Swaps in a minibinder against a Roadblock/LAMTOR2 domain protein

The target is a bacterial Roadblock/LAMTOR2 domain-containing protein: MPFRAILEELVNRTPRSVGAILIDWEGEAVQEYCHCTPYDIRFMAAHQAIILNRLRECATWNDAGNRIQDFVITTDQAHLILGCVDDDYSLMMSIQRDCPLQLALRHFRHTIAELKREI

The starting minibinder is: DEELEKLILKAAEAVAQFARDLIKKYGEDGKGKLIEFYINIRPNESSKSKKGEQEKIKRLLNERIKELLQ

The predicted pose of the binder on its target:
């Protein structure tokens, strides 16, 4: 399974990153790599899965066919980035606020593309 | 239109609840105070999306999140 190595590379190449987690369609962790506790990143991912499901309802309203590509929740301490790999899997990454968001997004999106090839 | 507003509210409530749970878990010393919500929505290849629909959804979401966290 290459998922751990892929997540590890993302986290280690992104300065001030806290962790990354790959989530399946049920909201369960497939793989994680993080400097925080597994509890912390899973707590955040569970909320992100709920948010994603509600956002998908908005995007597909009235048979529109829109898709969520990614979203970012910025708090005073962190950027929380979630991106869809496909309909069944999504990736979340947590970074500290002093990490440039656009740099983190660049690495994140490359990792999404890599995950699309492996799944 | 009224249906979309209901769906937007449900999504905004989920974001607001996450923000509140972060503050509860980590305290008000700034660990969970929501500053910004940004979303990228794109049409499917053969989408029936109306012009500006993605921007409307983004705008409504941000407005409702702000209201819920006041």
């Amino acid at each position: 399974m290459p998922f751990r190595a892929i997540l590890e590379e993302l986290v280690n190449r992104t300065p001030r990153s806290v962790g990354a987690i790959l989530i399946d369609w049920e909201g369960e962790a497939v793989q994680e790599y993080c400097h925080c506790t597994p509890y912390d990143i899973r707590f955040m991912a569970a909320h992100q899965a709920i948010i994603l499901n509600r956002l998908r309802e908005c995007a597909t309203w009235n048979d529109a066919g829109n898709r969520i590509q990614d979203f970012v929740i910025t708090t005073d301490q962190a950027h929380l980035i979630l991106g869809c790999v496909d309909d069944d899997y999504s990736l979340m990454m947590s970074i500290q606020r002093d990490c440039p968001l656009q740099l983190a997004l660049r690495h994140f999106r490359h990792t999404i593309a890599e995950l699309k090839r492996e799944i | 239109d009224e249906e979309l507003e209901k769906l937007i509210l449900k999504a905004a409530e989920a974001v607001a609840q996450f923000a509140r749970d972060l503050i509860k878990k980590y305290g008000e010393d700034g660990k969970g105070k929501l500053i910004e919500f940004y979303i990228n929505i794109r049409p499917n290849e053969s989408s029936k999306s109306k012009k500006g629909e993605q921007e409307k959804i983004k705008r409504l979401l941000n407005e409702r999140i702000k209201e819920l966290l006041q």

All structures and binding effects here are a computer model's educated guesses, not measurements.

Is the F18N/G32L/I35N variant predicted to be a poorer binder than its parent, the starting design? Yes, poorer, so it is dropped. In the binder's first helix, F18 fills a mostly hydrophobic patch of target M44, H47, I51, I73 and L80, while asparagine reaches only H47 and I51. That loss probably outweighs the new loop packing from L32 and the hydrogen bond from N35 to target D76, though no swap is tested alone.

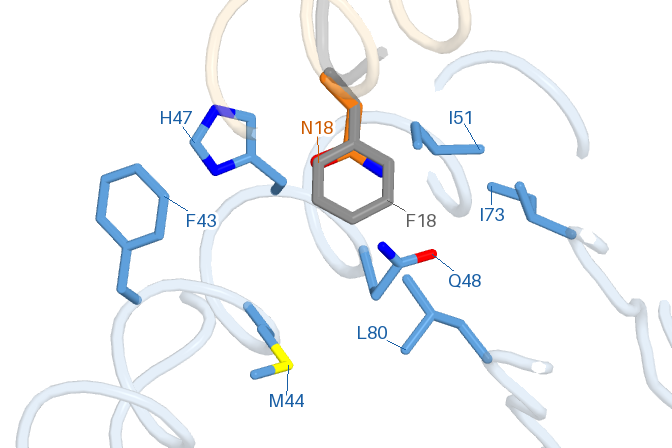
F18N, old side chain gray and new orange, among blue target residues including M44, H47, I51 and I73. These views use one predicted model apiece and draw its polar contacts as dashes; the text follows the consensus of the predictions, so the two can differ.

Does predicted binding rise after A14E/D21E/L61A? No, it falls sharply. E14 gains a salt bridge to target R54 but puts a charge against target I50 and I51. E21 loses the hydrogen bond to target H47, and A61 in the second helix no longer reaches target L55. Any of these could contribute, and the parent stays.

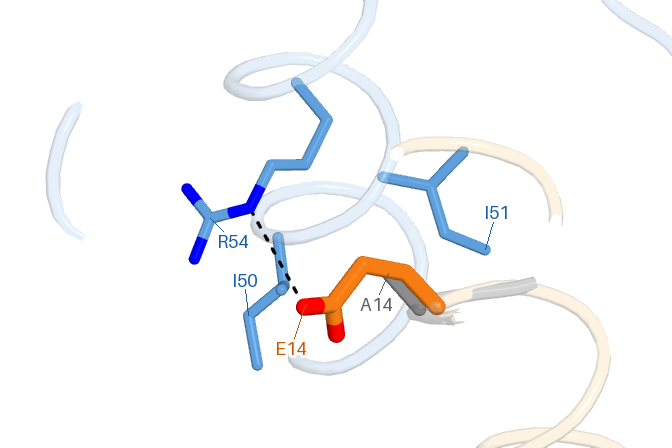
A14E beside target I50, I51 and R54.

What is the verdict on L7V/G32A/R42M? Neutral in the model, so the parent stands. V7 trades target W61 for C58, and A32 only grazes the target. On the binder's strand, M42 removes a positive charge near target R67 and keeps the backbone pairing, but the combination brings no net gain.

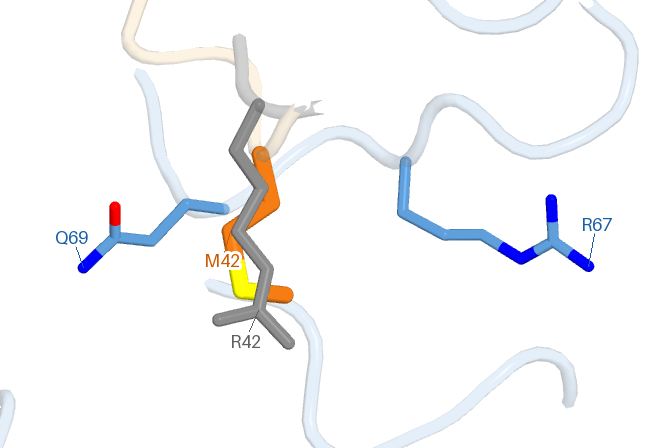
R42M with target R67 and Q69.

Would L34I/I39V make a stronger or a weaker candidate? Stronger, by prediction, and it becomes the parent. Loop residue 34 still rests on target I73, while V39 on the strand keeps target I68 and F71 but lets go of L55. These contacts alone do not explain the gain. The binder may settle differently, since its L22 and Y26 now reach target M44 and F43, respectively.

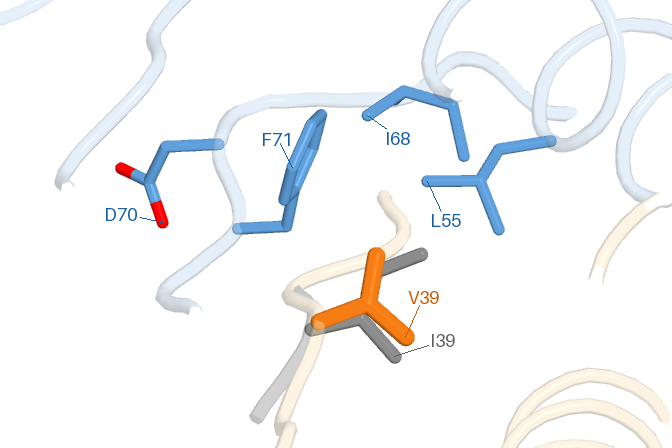
I39V near target L55, I68 and F71.

Does A11L/E53R enhance affinity, reduce it or leave it alone? It reduces predicted affinity and is discarded. A11 touches only target R54, whereas leucine also meets I51, L55 and C58. R53, in the second helix, adds hydrogen bonds to the backbone of target A59 and W61. More contact need not mean a better fit, and the leucine may crowd the facing helices.

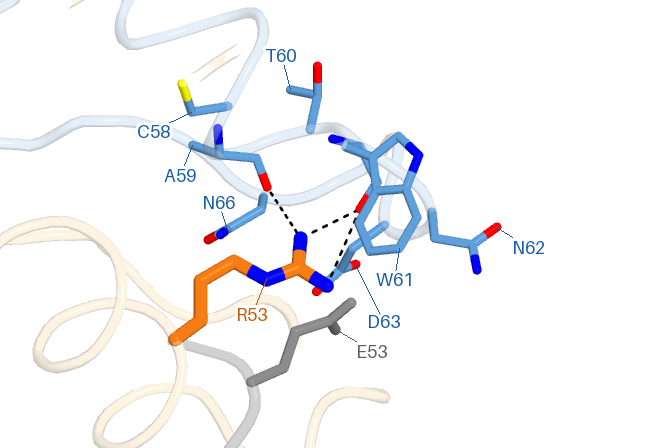
E53R near target A59, W61 and N62.

Is K31F/R42T expected to bind more poorly than the parent? No, about equally, and the parent stays. In the binder's loop, F31 gives up lysine's salt bridge to target D40 for packing against A78 and backbone hydrogen bonds to T75, D76 and Q77. T42 keeps its hydrogen bonds to target R67 and Q69 but sheds arginine's packing there. Gains and losses may cancel.

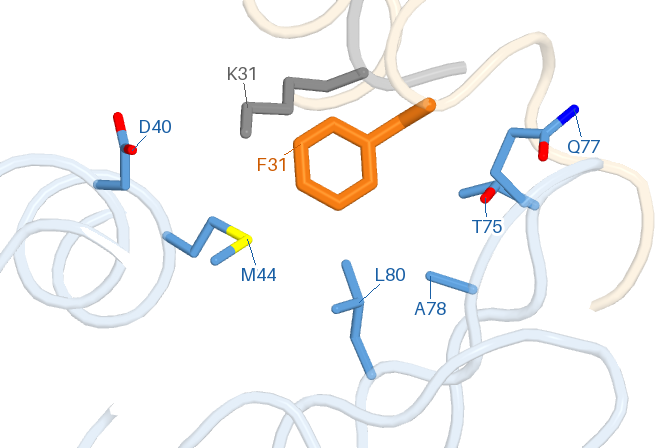
K31F with target D40, M44, T75, Q77 and A78.

Does modelled binding rise with I35Q/N44H? No, it stays flat, and neither swap is kept. Q35 adds a hydrogen bond to target R97, and H44 adds another to target R67, while binder R42 loses its side-chain hold on target R67 and Q69. Surface hydrogen bonds compete with water, which may limit their value here.

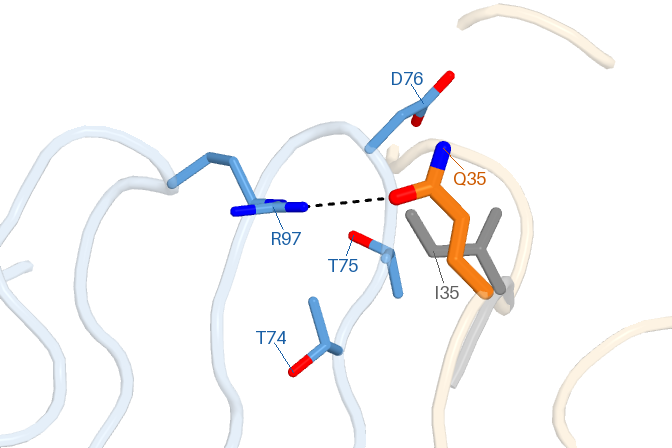
I35Q beside target T74, T75, D76 and R97.

What is the verdict on L7R/I41V/R42Y? Detrimental to predicted binding, so the parent remains. R7 hydrogen-bonds to the backbone of target E57, and V41 still touches target N66. However, Y42 loses the hydrogen bond to target Q69, and binder N44 loses its backbone pairing with target G65, suggesting that the strand's end sits less well.

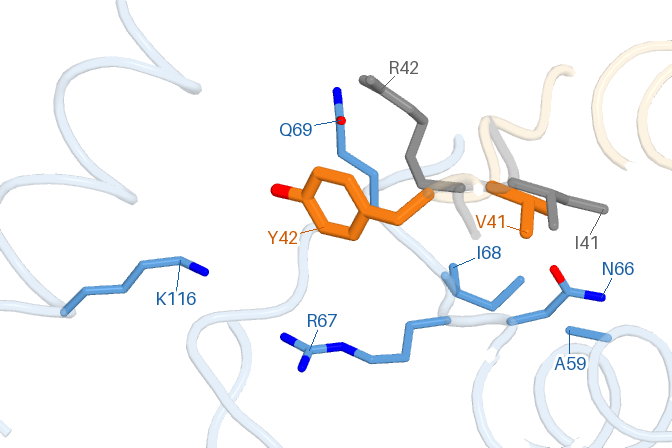
R42Y and I41V with target N66, R67, I68 and Q69.

Would K31R/Y38F/N44D be a stronger or a weaker candidate? Neither; it is computed to be equivalent and is set aside. R31 preserves the salt bridge to target D40. F38 keeps backbone pairing with target V72 but loses the packing there. D44 forms a salt bridge with target R67, a sensible charge match that leaves the variant no further ahead.

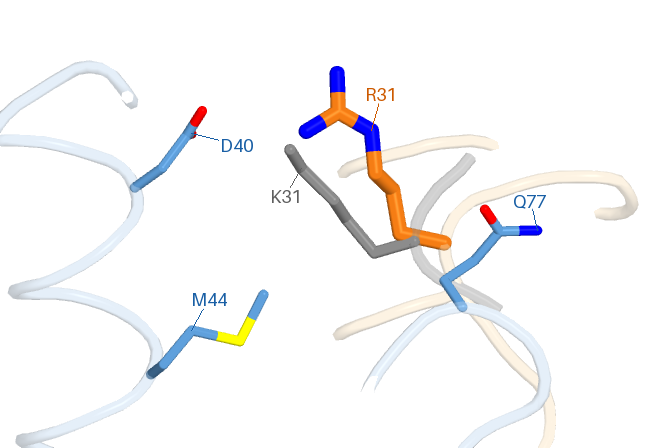
K31R with target D40, M44 and Q77.

Is A14S/F37M affinity-enhancing, reducing or neutral? Reducing, the model predicts, so it is dropped. S14 still touches target I51, and M37 still meets target L55, F71 and I73, so their partners offer no explanation. Perhaps flexible methionine fills this hydrophobic site less well than a rigid ring, or serine is too polar for its neighbour.

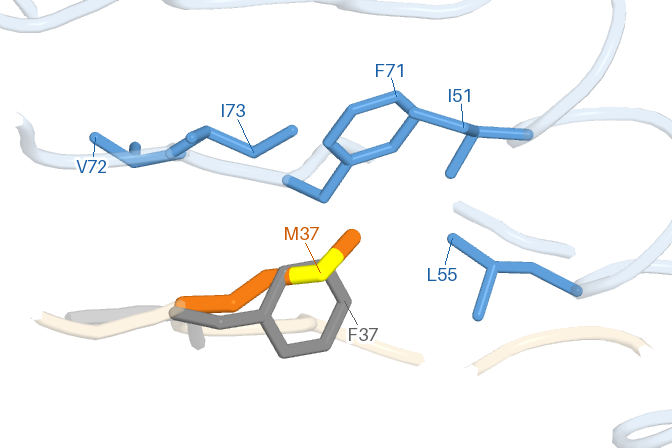
F37M among target L55, F71 and I73.

Is K31F/R42T/Q54I a poorer predicted binder than the parent? No, it is better, and becomes the new parent. F31 and T42 repeat the contacts they made in the neutral K31F/R42T variant, so Q54I makes the difference, at least alongside them. Yet I54, in the second helix, loses the hydrogen bond to target N66 and finds no lasting partner. The benefit may be indirect, as binder I41 shifts from target N66 to the hydrophobic A59 and I68.

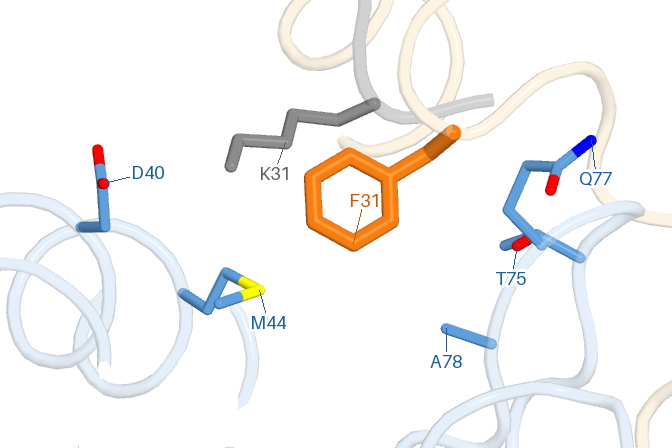
K31F amid target D40, M44, T75, Q77 and A78.

Does computed binding rise after F18Y/F31W/F37Q? No, it falls, and the parent stays. Y18 retains its packing and adds a hydrogen bond to the backbone of target M44. W31 reaches target L80 but loses backbone pairing with D76 and Q77. Q37 keeps target F71 while losing L55 and I73, making this polar replacement a plausible, though unproven, cause.

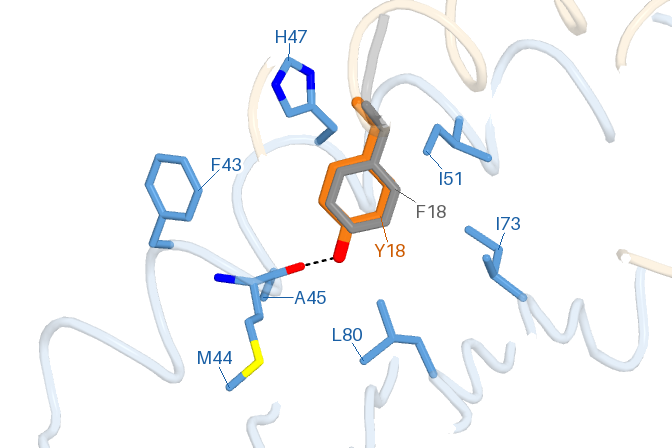
F18Y among target M44, H47, I51, I73 and L80.

What is the verdict on Y38H/N40Q? Neutral by prediction, and it is not adopted. H38 loses tyrosine's packing against target V72 and L101, and Q40 touches target D70 without the former side-chain hydrogen bond. Both retain their backbone pairing, which seems to matter more at these strand positions.

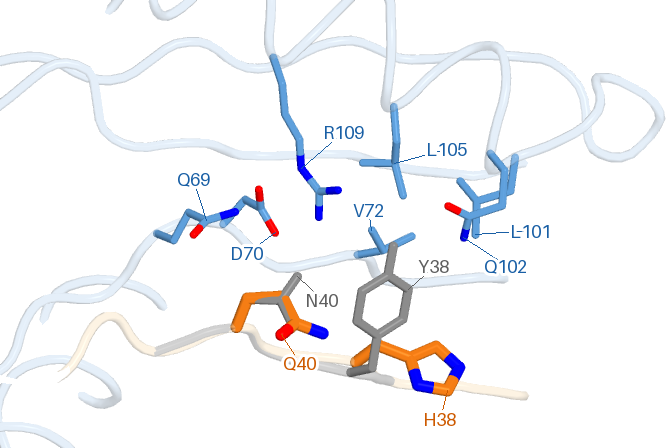
N40Q and Y38H with target Q69, D70, V72 and L101.

Would I34M/E36D bind more strongly or more weakly? Neither, the model suggests, so the parent holds. M34 covers target I73 as isoleucine does, and D36 keeps the backbone hydrogen bond to target T74. Each swap conserves its chemical character, which likely explains the tolerance.

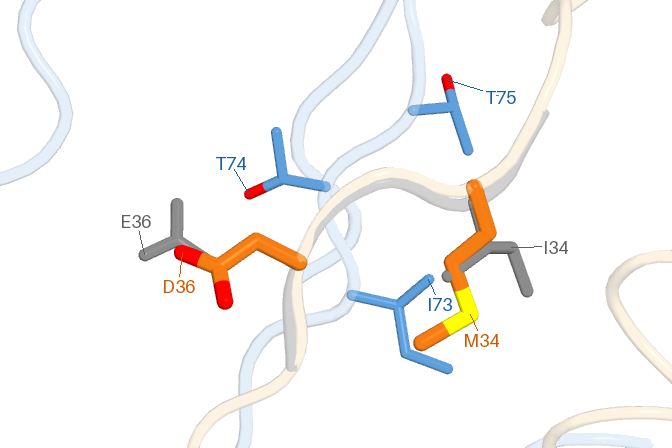
I34M and E36D beside target I73, T74 and T75.

How should D21S/E53L be categorised? As affinity-neutral in the prediction, leaving the parent unchanged. S21 still touches target H47 but loses the hydrogen bond, while L53 lies against target W61 and N62, which glutamate only brushes. The effects may offset each other, or both may be small.

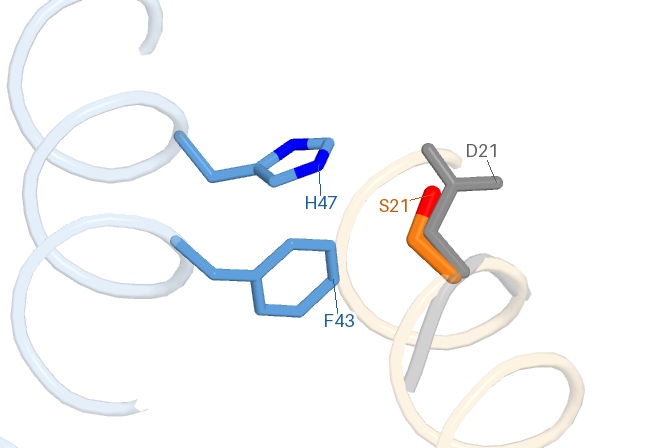
D21S with target F43 and H47.

Is E3R/P43S predicted to be a poorer binder than the parent? No, an equivalent one, and it is not kept. Binder residue 3 hardly reaches target W61 with either charge. S43 gains a hydrogen bond to target N66, while binder F31 loses backbone pairing with target D76 and Q77, possibly an even trade.

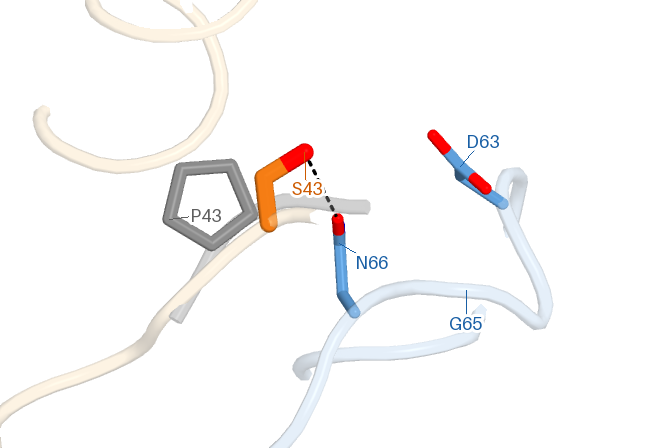
P43S near target D63, G65 and N66.

The best design overall carries K31F/L34I/I39V/R42T/Q54I and is predicted to bind better than the start, with a confidently modelled interface: DEELEKLILKAAEAVAQFARDLIKKYGEDGFGKIIEFYVNITPNESSKSKKGEIEKIKRLLNERIKELLQ

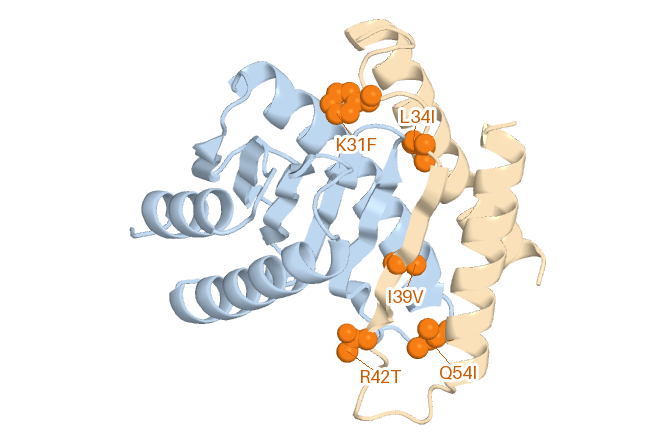
The final complex, with the target pale blue, the binder pale orange and side chains that differ from the start as orange spheres.

What does this target want from a binder? The predictions favor a strand, binder residues 35 to 42, paired backbone to backbone with target R67 to T74, beside a helix covering the hydrophobic surface around target I51. They favor phenylalanine at binder positions 18 and 37, alanine at 11 and 14, and leucine at 61, although each was changed only in combination. The best design also has aliphatic side chains at 34, 39 and 41, against target I73, F71 and I68, and isoleucine at 54 together with F31 and T42.

Binder positions 36, 38, 40 and 44 tolerate the swaps tried, and added salt bridges or hydrogen bonds around the rim bring no evident predicted gain. The things to avoid appear to be small or flexible polar replacements for the central phenylalanines, bulk or polarity at the helix alanines, and shortening the binder's L61.